Mutating an antibody Fv against a Brachypodium protein

The binder covers a largely hydrophobic stretch of helix, with neighbouring loop residues, on a reverse transcriptase zinc-binding domain-containing protein from Brachypodium distachyon. Every structure and change in binding described here is a model's prediction for that variant's interface, not a measurement.

Target sequence: MVVGNGSSTLFWEDRWMDGRAISKLAPALYQLISKRTCKSRNVNEALADQRWIRDIRGALGPVALWQYIQIRNLVRDVLLTDAADVLQIWI

Starting Fv: VH: QVQLVQSGAEVKKPGASVKVSCKASGYTADYTFYHWVRQAPGQGLEWMGTIHIDGSYINYAQKFQGRVSMTRDTSTSTVYMELSSLRYEDTAVYYCARQDIYLDYSDPYDDSFALEYWGQGTLVTVSS VL: QSVLTQPASVSGSPGQSITISCTGTSSNIGGYDVVSWYQQHPGKAPKLMIYEVNKRPSGVSSRFSGSKSGNTASLTISGLQAEDEADYYCFSLTSNDNYVFGGGTKLTVL

Backbone model:
Amino acid sequence: MVVGNGSSTLFWEDRWMDGRAISKLAPALYQLISKRTCKSRNVNEALADQRWIRDIRGALGPVALWQYIQIRNLVRDVLLTDAADVLQIWI
Amino acid sequence: QVQLVQSGAEVKKPGASVKVSCKASGYTADYTFYHWVRQAPGQGLEWMGTIHIDGSYINYAQKFQGRVSMTRDTSTSTVYMELSSLRYEDTAVYYCARQDIYLDYSDPYDDSFALEYWGQGTLVTVSS
Amino acid sequence: QSVLTQPASVSGSPGQSITISCTGTSSNIGGYDVVSWYQQHPGKAPKLMIYEVNKRPSGVSSRFSGSKSGNTASLTISGLQAEDEADYYCFSLTSNDNYVFGGGTKLTVL
Repeated sequence: MVVGNGSSTLFWEDRWMDGRAISKLAPALYQLISKRTCKSRNVNEALADQRWIRDIRGALGPVALWQYIQIRNLVRDVLLTDAADVLQIWI
Repeated sequence: QVQLVQSGAEVKKPGASVKVSCKASGYTADYTFYHWVRQAPGQGLEWMGTIHIDGSYINYAQKFQGRVSMTRDTSTSTVYMELSSLRYEDTAVYYCARQDIYLDYSDPYDDSFALEYWGQGTLVTVSS
Repeated sequence: QSVLTQPASVSGSPGQSITISCTGTSSNIGGYDVVSWYQQHPGKAPKLMIYEVNKRPSGVSSRFSGSKSGNTASLTISGLQAEDEADYYCFSLTSNDNYVFGGGTKLTVL
């Protein structure tokens, strides 16, 4: 996915980080996210007031904490536009 | 200016227990781990375990499982390490160390996977 | 024996550069960019010198630098000075949520 406004792209499970899904980049952190949130939280909602941080449930062990820091740094600079999200098919 | 002040030196007999305290002063981070690290005379540093100050997380090195207990008292900003069934080879300096993590964007330069603050150390001598 | 292997000792002359290695596995050094380095003078608590592979805390001389390649982290001290004579330890997260120190390296300044 190429993210525009982030409204049709799932934050955790869609491959929107340079063709990579956050669930694959941060598997220990991903296990602390409810399945309902994984299936519903879009990029637009997740980045608003850092909502994705509040979606984390339970204690962060050191590996999950390291992954949290990596994701925080990756998404900090993401800028959303008014354009619709665009599906990009990898060959 | 975080300071960690540990309890005084102790002399114990084999089979006894020792409880070392570590009192923190200064500012706190959003997410704070305390680590206990020991150093036998002439030896290197040995990680013993980690406790989160809010009690949500505790982990002990396998070597110390069953003999070590780490606790905290948040009202006094104090963490404790208790080592039971003491042996002569437990003679060491015991350090507390603190790792601060900030979980928001407001201060990204303060979060690190490092033991930034150290107590002065507590000598525990096990002898008959 | 430590999971993280450091040389037992290294030496250098004033003004030279020296490097201390810390070798682990993909489960620790290789898997996480969190290795840190501690300096310890006799009778003193350890002091953080480098964190997250190559970052230097405020107040630590720019003569200290860090790097990592594969499963090996390195601490480099340039412009070696007498006060750099100390023990040096690497420290890393492991995949089982544990931490581990290297065995330590005694640096002698000749």

Binder residues are marked HC (heavy chain) or LC (light chain) and numbered sequentially along each chain; unmarked residues belong to the target. At the start, the Fv reaches the loop residues Q50, L60 and G61 and the helix from P62 to R72. Each mutant is made from, and compared with, the incumbent, the best design so far.

1. What happens with HC Y105→F and LC Y99→R? HC Y105, in CDR-H3, hydrogen-bonds to Q50 and lies against R72, while LC Y99, in CDR-L3, rests on P62.

Result: The mutant is a far poorer predicted binder, and the model cannot place it reliably. One mutation removes a hydrogen-bonding hydroxyl and the other puts a charge beside a nonpolar proline, so either could be responsible.

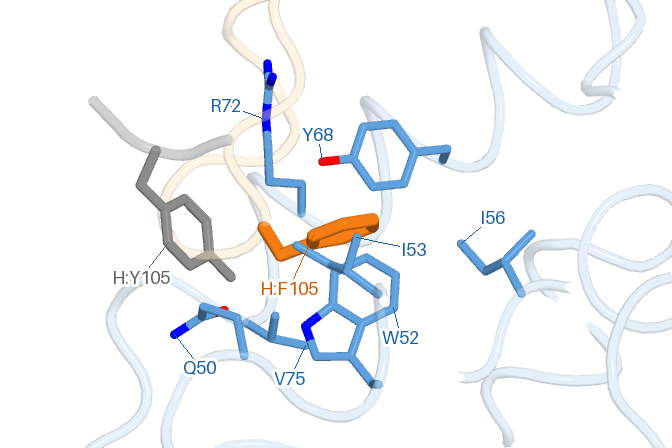
Overlay of HC Y105→F near target Q50, Y68 and R72, with the old side chain gray, the new one orange and target residues blue. Throughout, dashed lines are the polar contacts of just the one model drawn; the text follows the consensus of the predictions, so the two can differ.

2. How does the Fv respond to HC F33→Y, HC D54→G and HC Y102→L? HC F33, in CDR-H1, contacts L65, HC D54, in CDR-H2, has no steady partner, and the backbone of HC Y102 hydrogen-bonds to R72.

Result: The mutant outperforms in silico and becomes the incumbent. HC Y33 lies against L60 and hydrogen-bonds to its backbone, a role that HC Y31 gives up. HC G54 and HC L102 make no steady contact, but HC H52 now meets A59 and HC D111 bonds to Y68. The added hydroxyl plausibly anchors the target loop, though the three mutations share the credit.

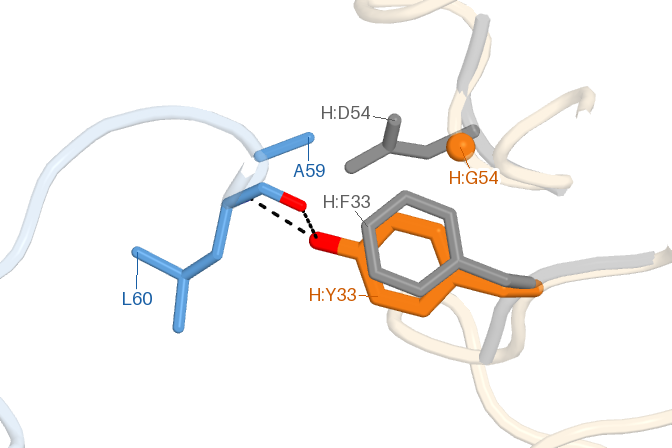
Overlay of HC F33→Y and HC D54→G with target A59 and L60.

3. What comes of HC H52→Y with LC D33→Y? The histidine, in CDR-H2, sits against A59, and the aspartate, in CDR-L1, against W66.

Result: By the model, this mutant is much less likely to bind, and its position on the target is uncertain. Both replacements are larger, so crowding is possible, but there are no dependable contacts to check.

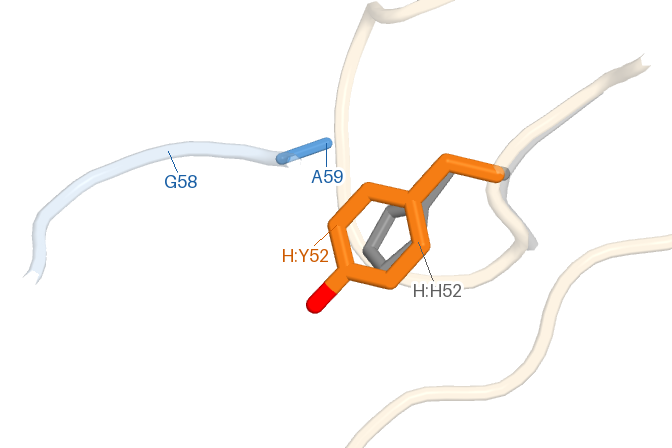
Overlay of HC H52→Y beside target G58 and A59.

4. What is the effect of HC Y33→R and HC Y109→K? HC Y33 contacts L60 and bonds to its backbone; HC Y109, in CDR-H3, bonds to the R72 backbone and lies along R72 and R76.

Result: The pair is predicted to be severely damaging. HC R33 preserves the L60 interactions, but HC K109 has no steady partner, and the HC H52–A59 and HC D111–Y68 contacts disappear. A tyrosine ring can lie flat against arginines, whereas a lysine is probably repelled by them.

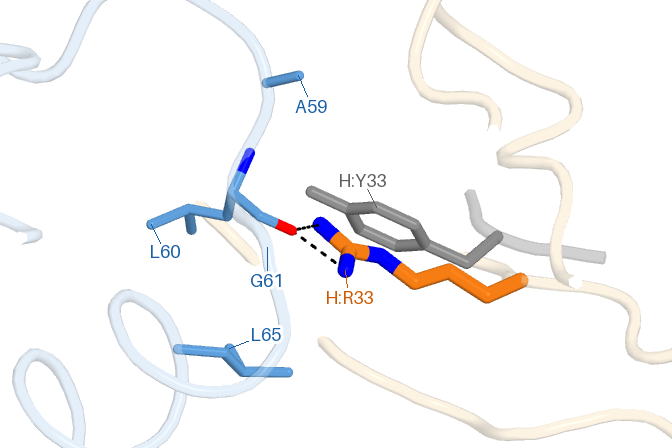
HC Y33→R with target A59, L60, G61 and L65.

5. How does HC Y105→F fare alongside LC V34→A? In this incumbent HC Y105 has no steady target contact, and LC V34, in CDR-L1, touches W66.

Result: This is a better predicted binder, and it takes over as incumbent. HC F105 settles against Q50, and LC A34 still reaches W66. HC I101 gains Y68 and I69, and HC Y33 gains L65, although HC H52–A59, HC D111–Y68 and LC D33–W66 drop away. The smaller side chains may let the helix sit closer. The outcome also casts suspicion on LC Y99→R in mutant 1.

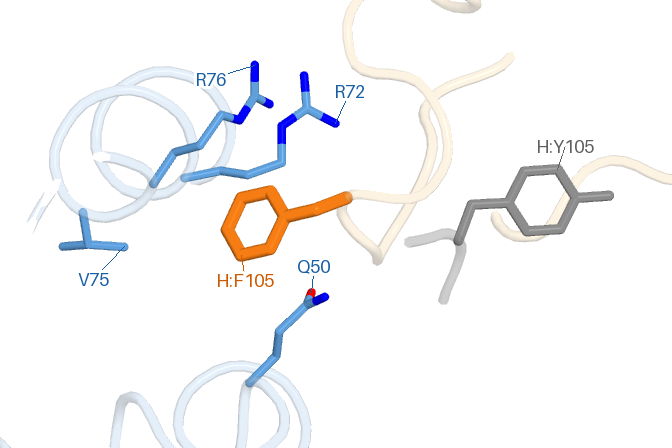
Overlay of HC Y105→F with target Q50, R72, V75 and R76.

6. What do HC S56→I and LC D33→E do? The serine, in CDR-H2, only grazes A59, and the aspartate only grazes W66.

Result: The mutant underperforms in silico. HC I56 remains marginal at A59, and LC E33 makes fuller contact with W66, but HC I101 loses I69. Extra bulk at the rim may be shifting the centre of the interface.

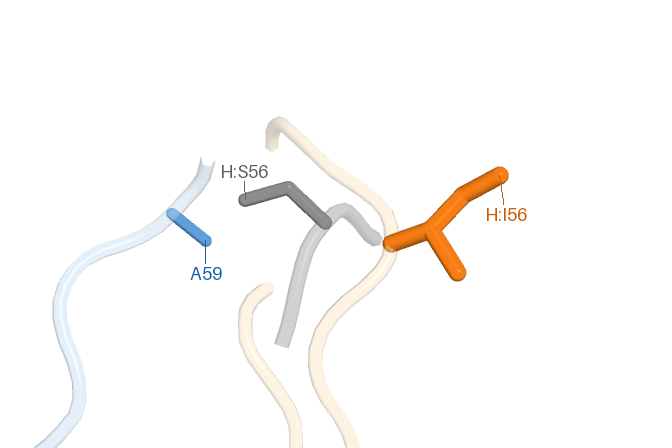
HC S56→I beside target A59.

7. What if a hydroxyl changes places, through HC Y33→F and HC F113→Y? HC Y33 bonds to the L60 backbone and touches L65, and HC F113, in CDR-H3, nestles among L65, W66 and I69.

Result: The swap is predicted to be very damaging, leaving no trustworthy binding mode. Phenylalanine cannot make the side-chain bond to L60, and the new tyrosine would probably push a polar group into a hydrophobic patch.

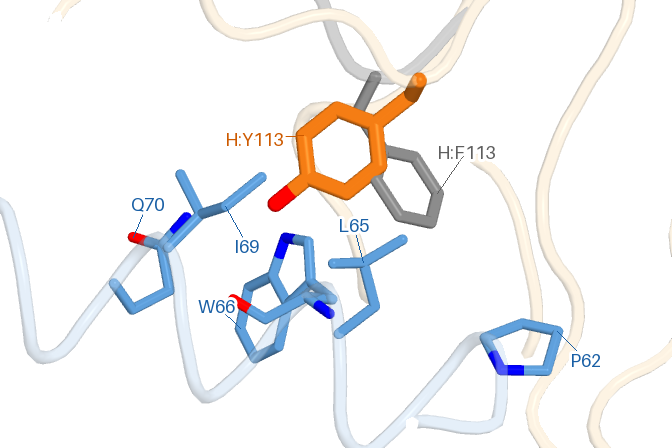
HC F113→Y among target P62, L65, W66, I69 and Q70.

8. Where do HC L102→D and LC Y99→I lead? The backbone of HC L102 now hydrogen-bonds to Y68, and LC Y99 covers P62.

Result: The mutant is a much poorer predicted binder. HC D102 has no steady contact, while LC I99 still touches P62. Contacts appear at L60, I53 and W66, but HC I101 loses I69 and LC L93 loses V63. Aspartate may disturb CDR-H3, and isoleucine lacks the flat face that suits a proline ring.

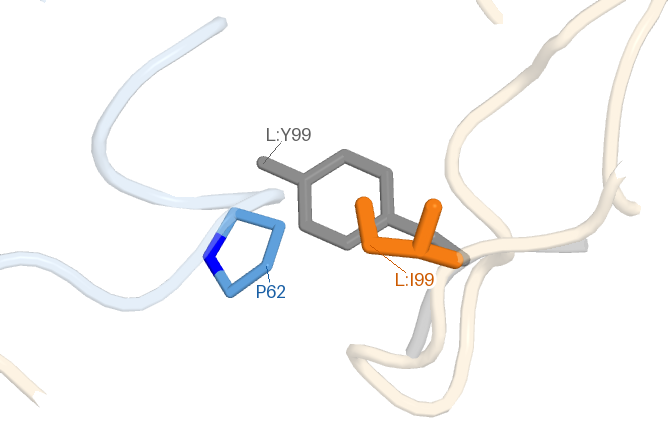
LC Y99→I next to target P62.

9. How do HC Y33→Q, HC F105→Y and LC A34→L work together? HC Y33 engages L65 and the L60 backbone, HC F105 touches Q50, and LC A34 touches W66.

Result: The mutant underperforms badly in silico, with no clear placement on the target. Glutamine gives up the ring beside L65, and leucine may be too large next to W66, but the effects cannot be separated.

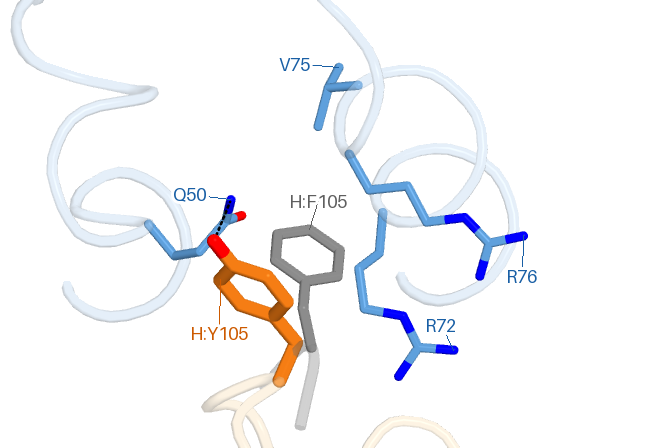
HC F105→Y with target Q50, R72, V75 and R76.

10. What happens when HC Y33→F and HC F113→Y are joined by LC A34→V? The old residues contact L60 and L65, the L65–W66–I69 patch, and W66, respectively.

Result: The model rates this mutant far less likely to bind and finds no convincing arrangement for it. It differs from mutant 7 only at LC 34, so restoring valine there does not rescue the hydroxyl swap.

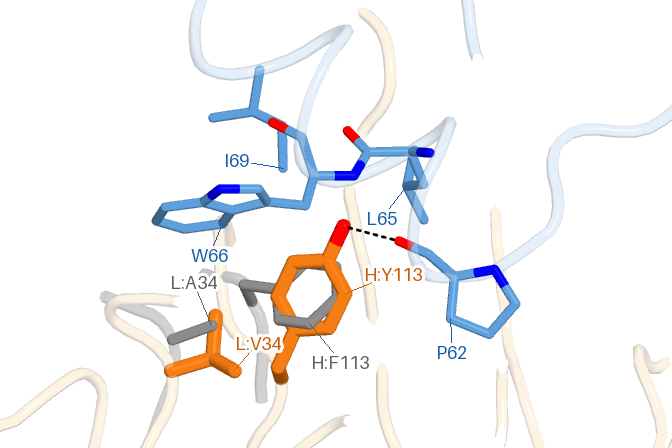
HC F113→Y and LC A34→V with target P62, L65, W66 and I69.

11. What follows from HC F105→R, LC T94→I and LC Y99→S? HC F105 lies against Q50; in CDR-L3, LC T94 brushes V63 and LC Y99 rests on P62.

Result: The combination is predicted to be highly damaging, and the complex cannot be modelled with confidence. An arginine would approach the positive R72 and R76, and serine would leave P62 less covered; either might be costly.

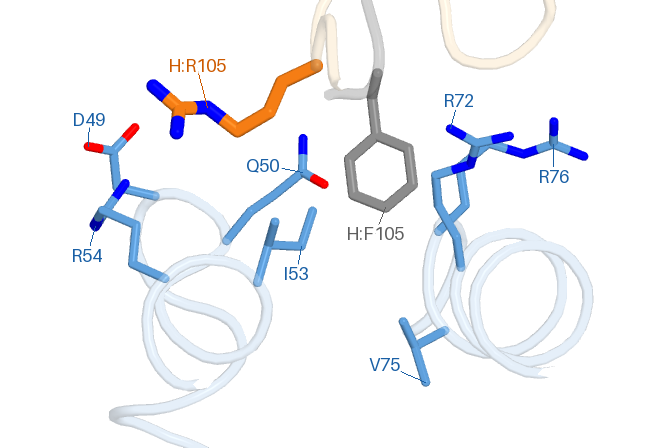
HC F105→R with target D49, Q50, R54, R72 and R76.

12. What is the effect of HC Y31→L and HC D104→E? Neither old residue, in CDR-H1 and CDR-H3 respectively, has a steady target contact in the incumbent.

Result: The pair is predicted to be advantageous, and this mutant is the new incumbent. HC L31 lightly touches L60 and L65, while HC E104 has no steady partner. Leucine suits those hydrophobic neighbours, but such faint contacts do not really explain the gain.

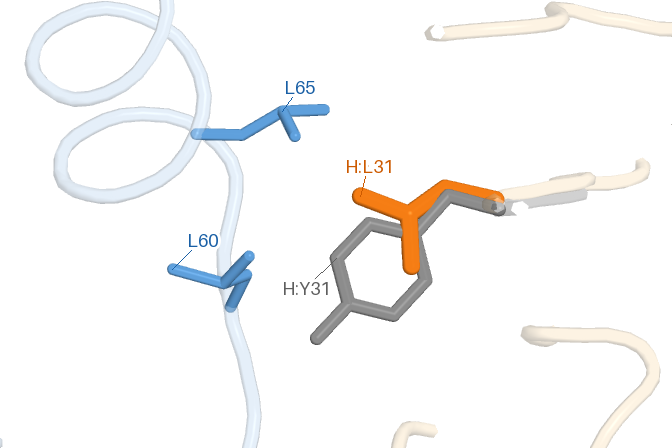
HC Y31→L near target L60 and L65.

13. How does the Fv take HC F105→S with HC Y109→F? HC F105 now lies against both Q50 and R72, and HC Y109 against R76.

Result: The mutant is a poorer predicted binder. HC S105 only skims R72, HC F109 has no steady contact, and HC I101 loses Y68 and I69. A new salt bridge from HC E104 to R54 does not compensate. The two original rings may help hold CDR-H3 against the helix.

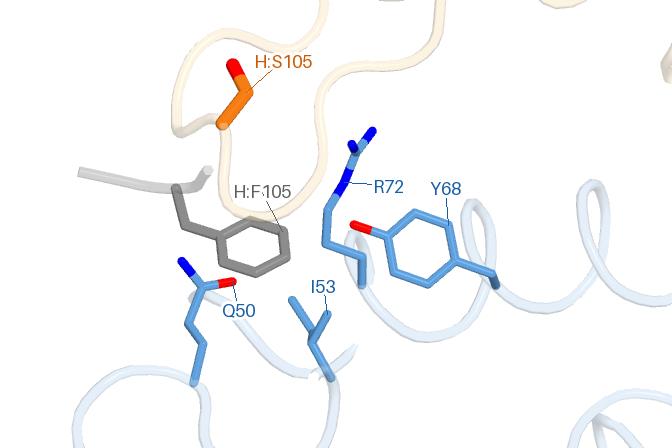
HC F105→S with target Q50, I53, Y68 and R72.

14. What comes of HC L102→Q and HC D111→S? The HC L102 backbone bonds to Y68 and R72, and HC D111, also in CDR-H3, forms a salt bridge with R72.

Result: By the model, the mutant is less likely to bind. HC Q102 keeps the R72 bond, the HC L103 backbone takes over Y68, and HC S111 offers R72 only a neutral hydrogen bond. LC D33 regains W66, but HC I101 loses Y68 and I69. The missing charge pair and looser packing probably both count.

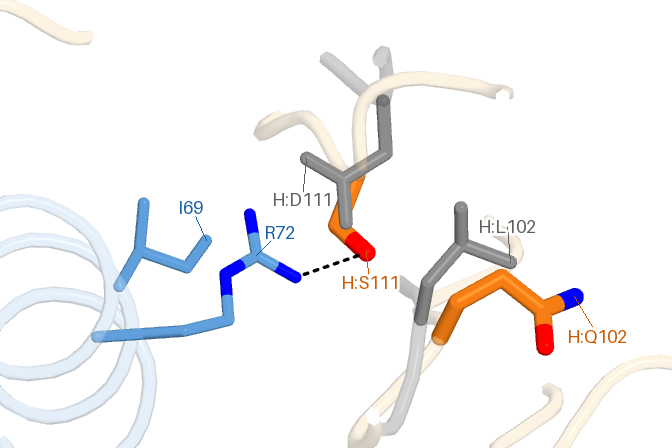
HC L102→Q and HC D111→S with target I69 and R72.

15. What do HC I101→L, HC L102→Y and HC Y109→Q do to CDR-H3? HC I101 spans L65, Y68 and I69, the HC L102 backbone bonds to Y68 and R72, and HC Y109 touches R76.

Result: This mutant underperforms in silico. HC L101 reaches only L65, HC Y102 bonds only to R72, and HC Q109 has no steady partner. HC F105–R72, LC Y32–V63 and LC E52–W66 are lost too. The HC E104–R54 salt bridge appears, apparently too little to offset such widespread loosening.

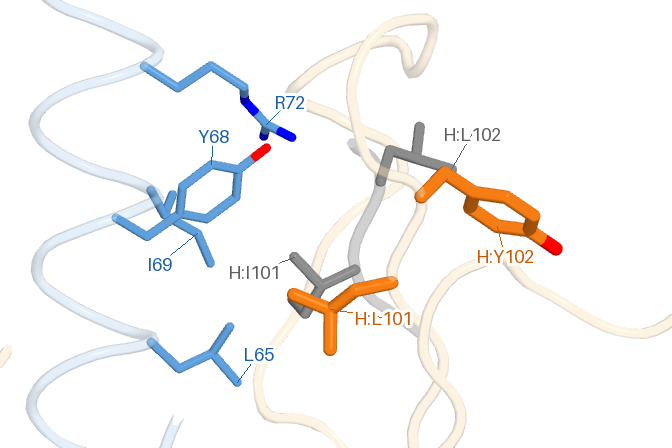
HC I101→L and HC L102→Y with target L65, Y68, I69 and R72.

16. What happens when isomers trade places, in HC L31→I and HC I101→L? HC L31 grazes L60 and L65, and HC I101 contacts L65, Y68 and I69.

Result: The exchange is predicted to be strongly damaging. HC I31 makes no steady contact, and HC L101 again misses I69. HC F113 gains P62, but HC Y57–P62, HC L102–R72 and HC F105–Q50 go. As size and polarity are unchanged, the position of the side-chain branch seems to matter.

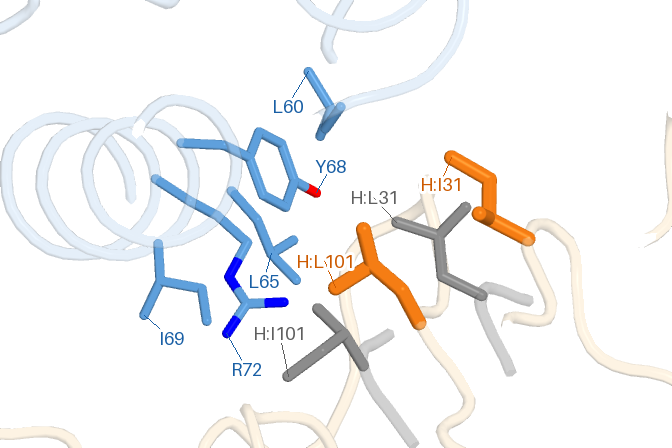
HC I101→L and HC L31→I with target L60, L65, Y68, I69 and R72.

17. How does CDR-L3 respond to LC S95→R, LC N98→V and LC Y99→N? LC S95 brushes V63, LC N98 brushes P62, and LC Y99 sits firmly on P62.

Result: The mutant is a far poorer predicted binder. LC R95 stays marginal at V63, LC V98 has no steady contact, and LC N99 hardly reaches P62, although LC L93 picks up W66. Losing the ring over P62 is a likely cause, consistent with mutants 1, 8 and 11.

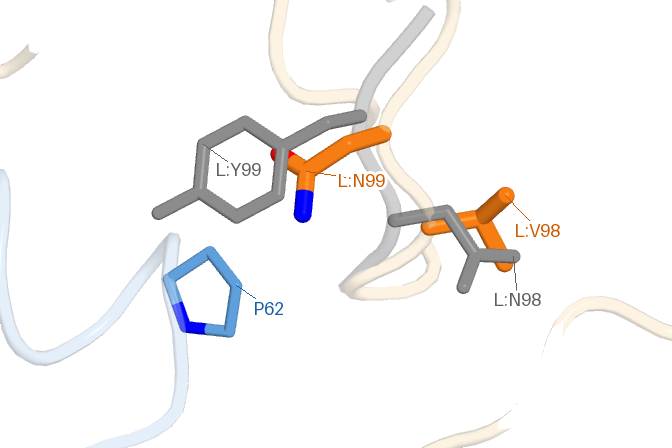
LC Y99→N and LC N98→V beside target P62.

18. What is the outcome of HC Y33→F with HC F105→D? HC Y33 bonds to the L60 backbone and touches L65, and HC F105 lies against Q50 and R72.

Result: By the model, the mutant is less likely to bind. HC F33 keeps L65 but loses the hydrogen bond, and HC D105 just skims Q50, forming no salt bridge with R72. New HC L103–Y68 and HC P108–R76 contacts do not make up for this. Since HC Y33→F still allows a defined complex here, HC F113→Y is the likelier main problem in mutants 7 and 10.

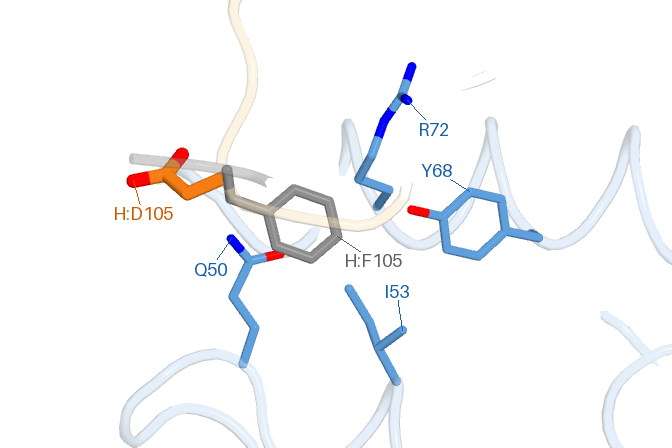
HC F105→D with target Q50, I53, Y68 and R72.

The best design overall is mutant 12, a far better predicted binder than the starting Fv, with a confidently modelled interface. It carries HC Y31→L, HC F33→Y, HC D54→G, HC Y102→L, HC D104→E, HC Y105→F and LC V34→A.

Final Fv: VH: QVQLVQSGAEVKKPGASVKVSCKASGYTADLTYYHWVRQAPGQGLEWMGTIHIGGSYINYAQKFQGRVSMTRDTSTSTVYMELSSLRYEDTAVYYCARQDILLEFSDPYDDSFALEYWGQGTLVTVSS VL: QSVLTQPASVSGSPGQSITISCTGTSSNIGGYDAVSWYQQHPGKAPKLMIYEVNKRPSGVSSRFSGSKSGNTASLTISGLQAEDEADYYCFSLTSNDNYVFGGGTKLTVL

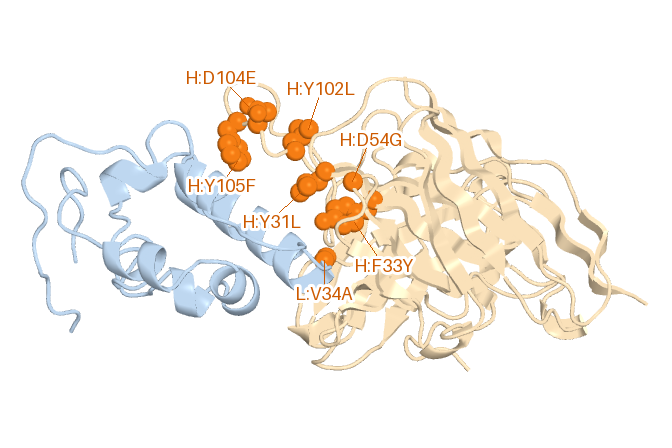
The whole final complex, with the target pale blue, the binder pale orange and side chains that differ from the start as orange spheres.

What does this target want from a binder? No mutation was tested alone, so the answer is an inference. The predictions favor closely fitted hydrophobic side chains on the helix: phenylalanine at HC 113 against L65, W66 and I69, and isoleucine at HC 101, whose contact with I69 vanishes in several underperforming mutants. Around P62 and V63 they favor tyrosine at LC 99, supported by HC Y57, LC L93 and LC D97, with a small residue at LC 34 beside W66.

At the edges, they favor tyrosine at HC 33, which combines a bond to the L60 backbone with contact to L65. On the side of Q50, R72 and R76, they favor phenylalanine at HC 105, tyrosine at HC 109, aspartate at HC 111 for the salt bridge, and leucine at HC 102, whose backbone bonds to Y68 and R72. They argue against positive charge near these arginines, a hydroxyl at HC 113, leucine at HC 101, losing the ring over P62, and gaining rim contacts at the expense of the hydrophobic centre.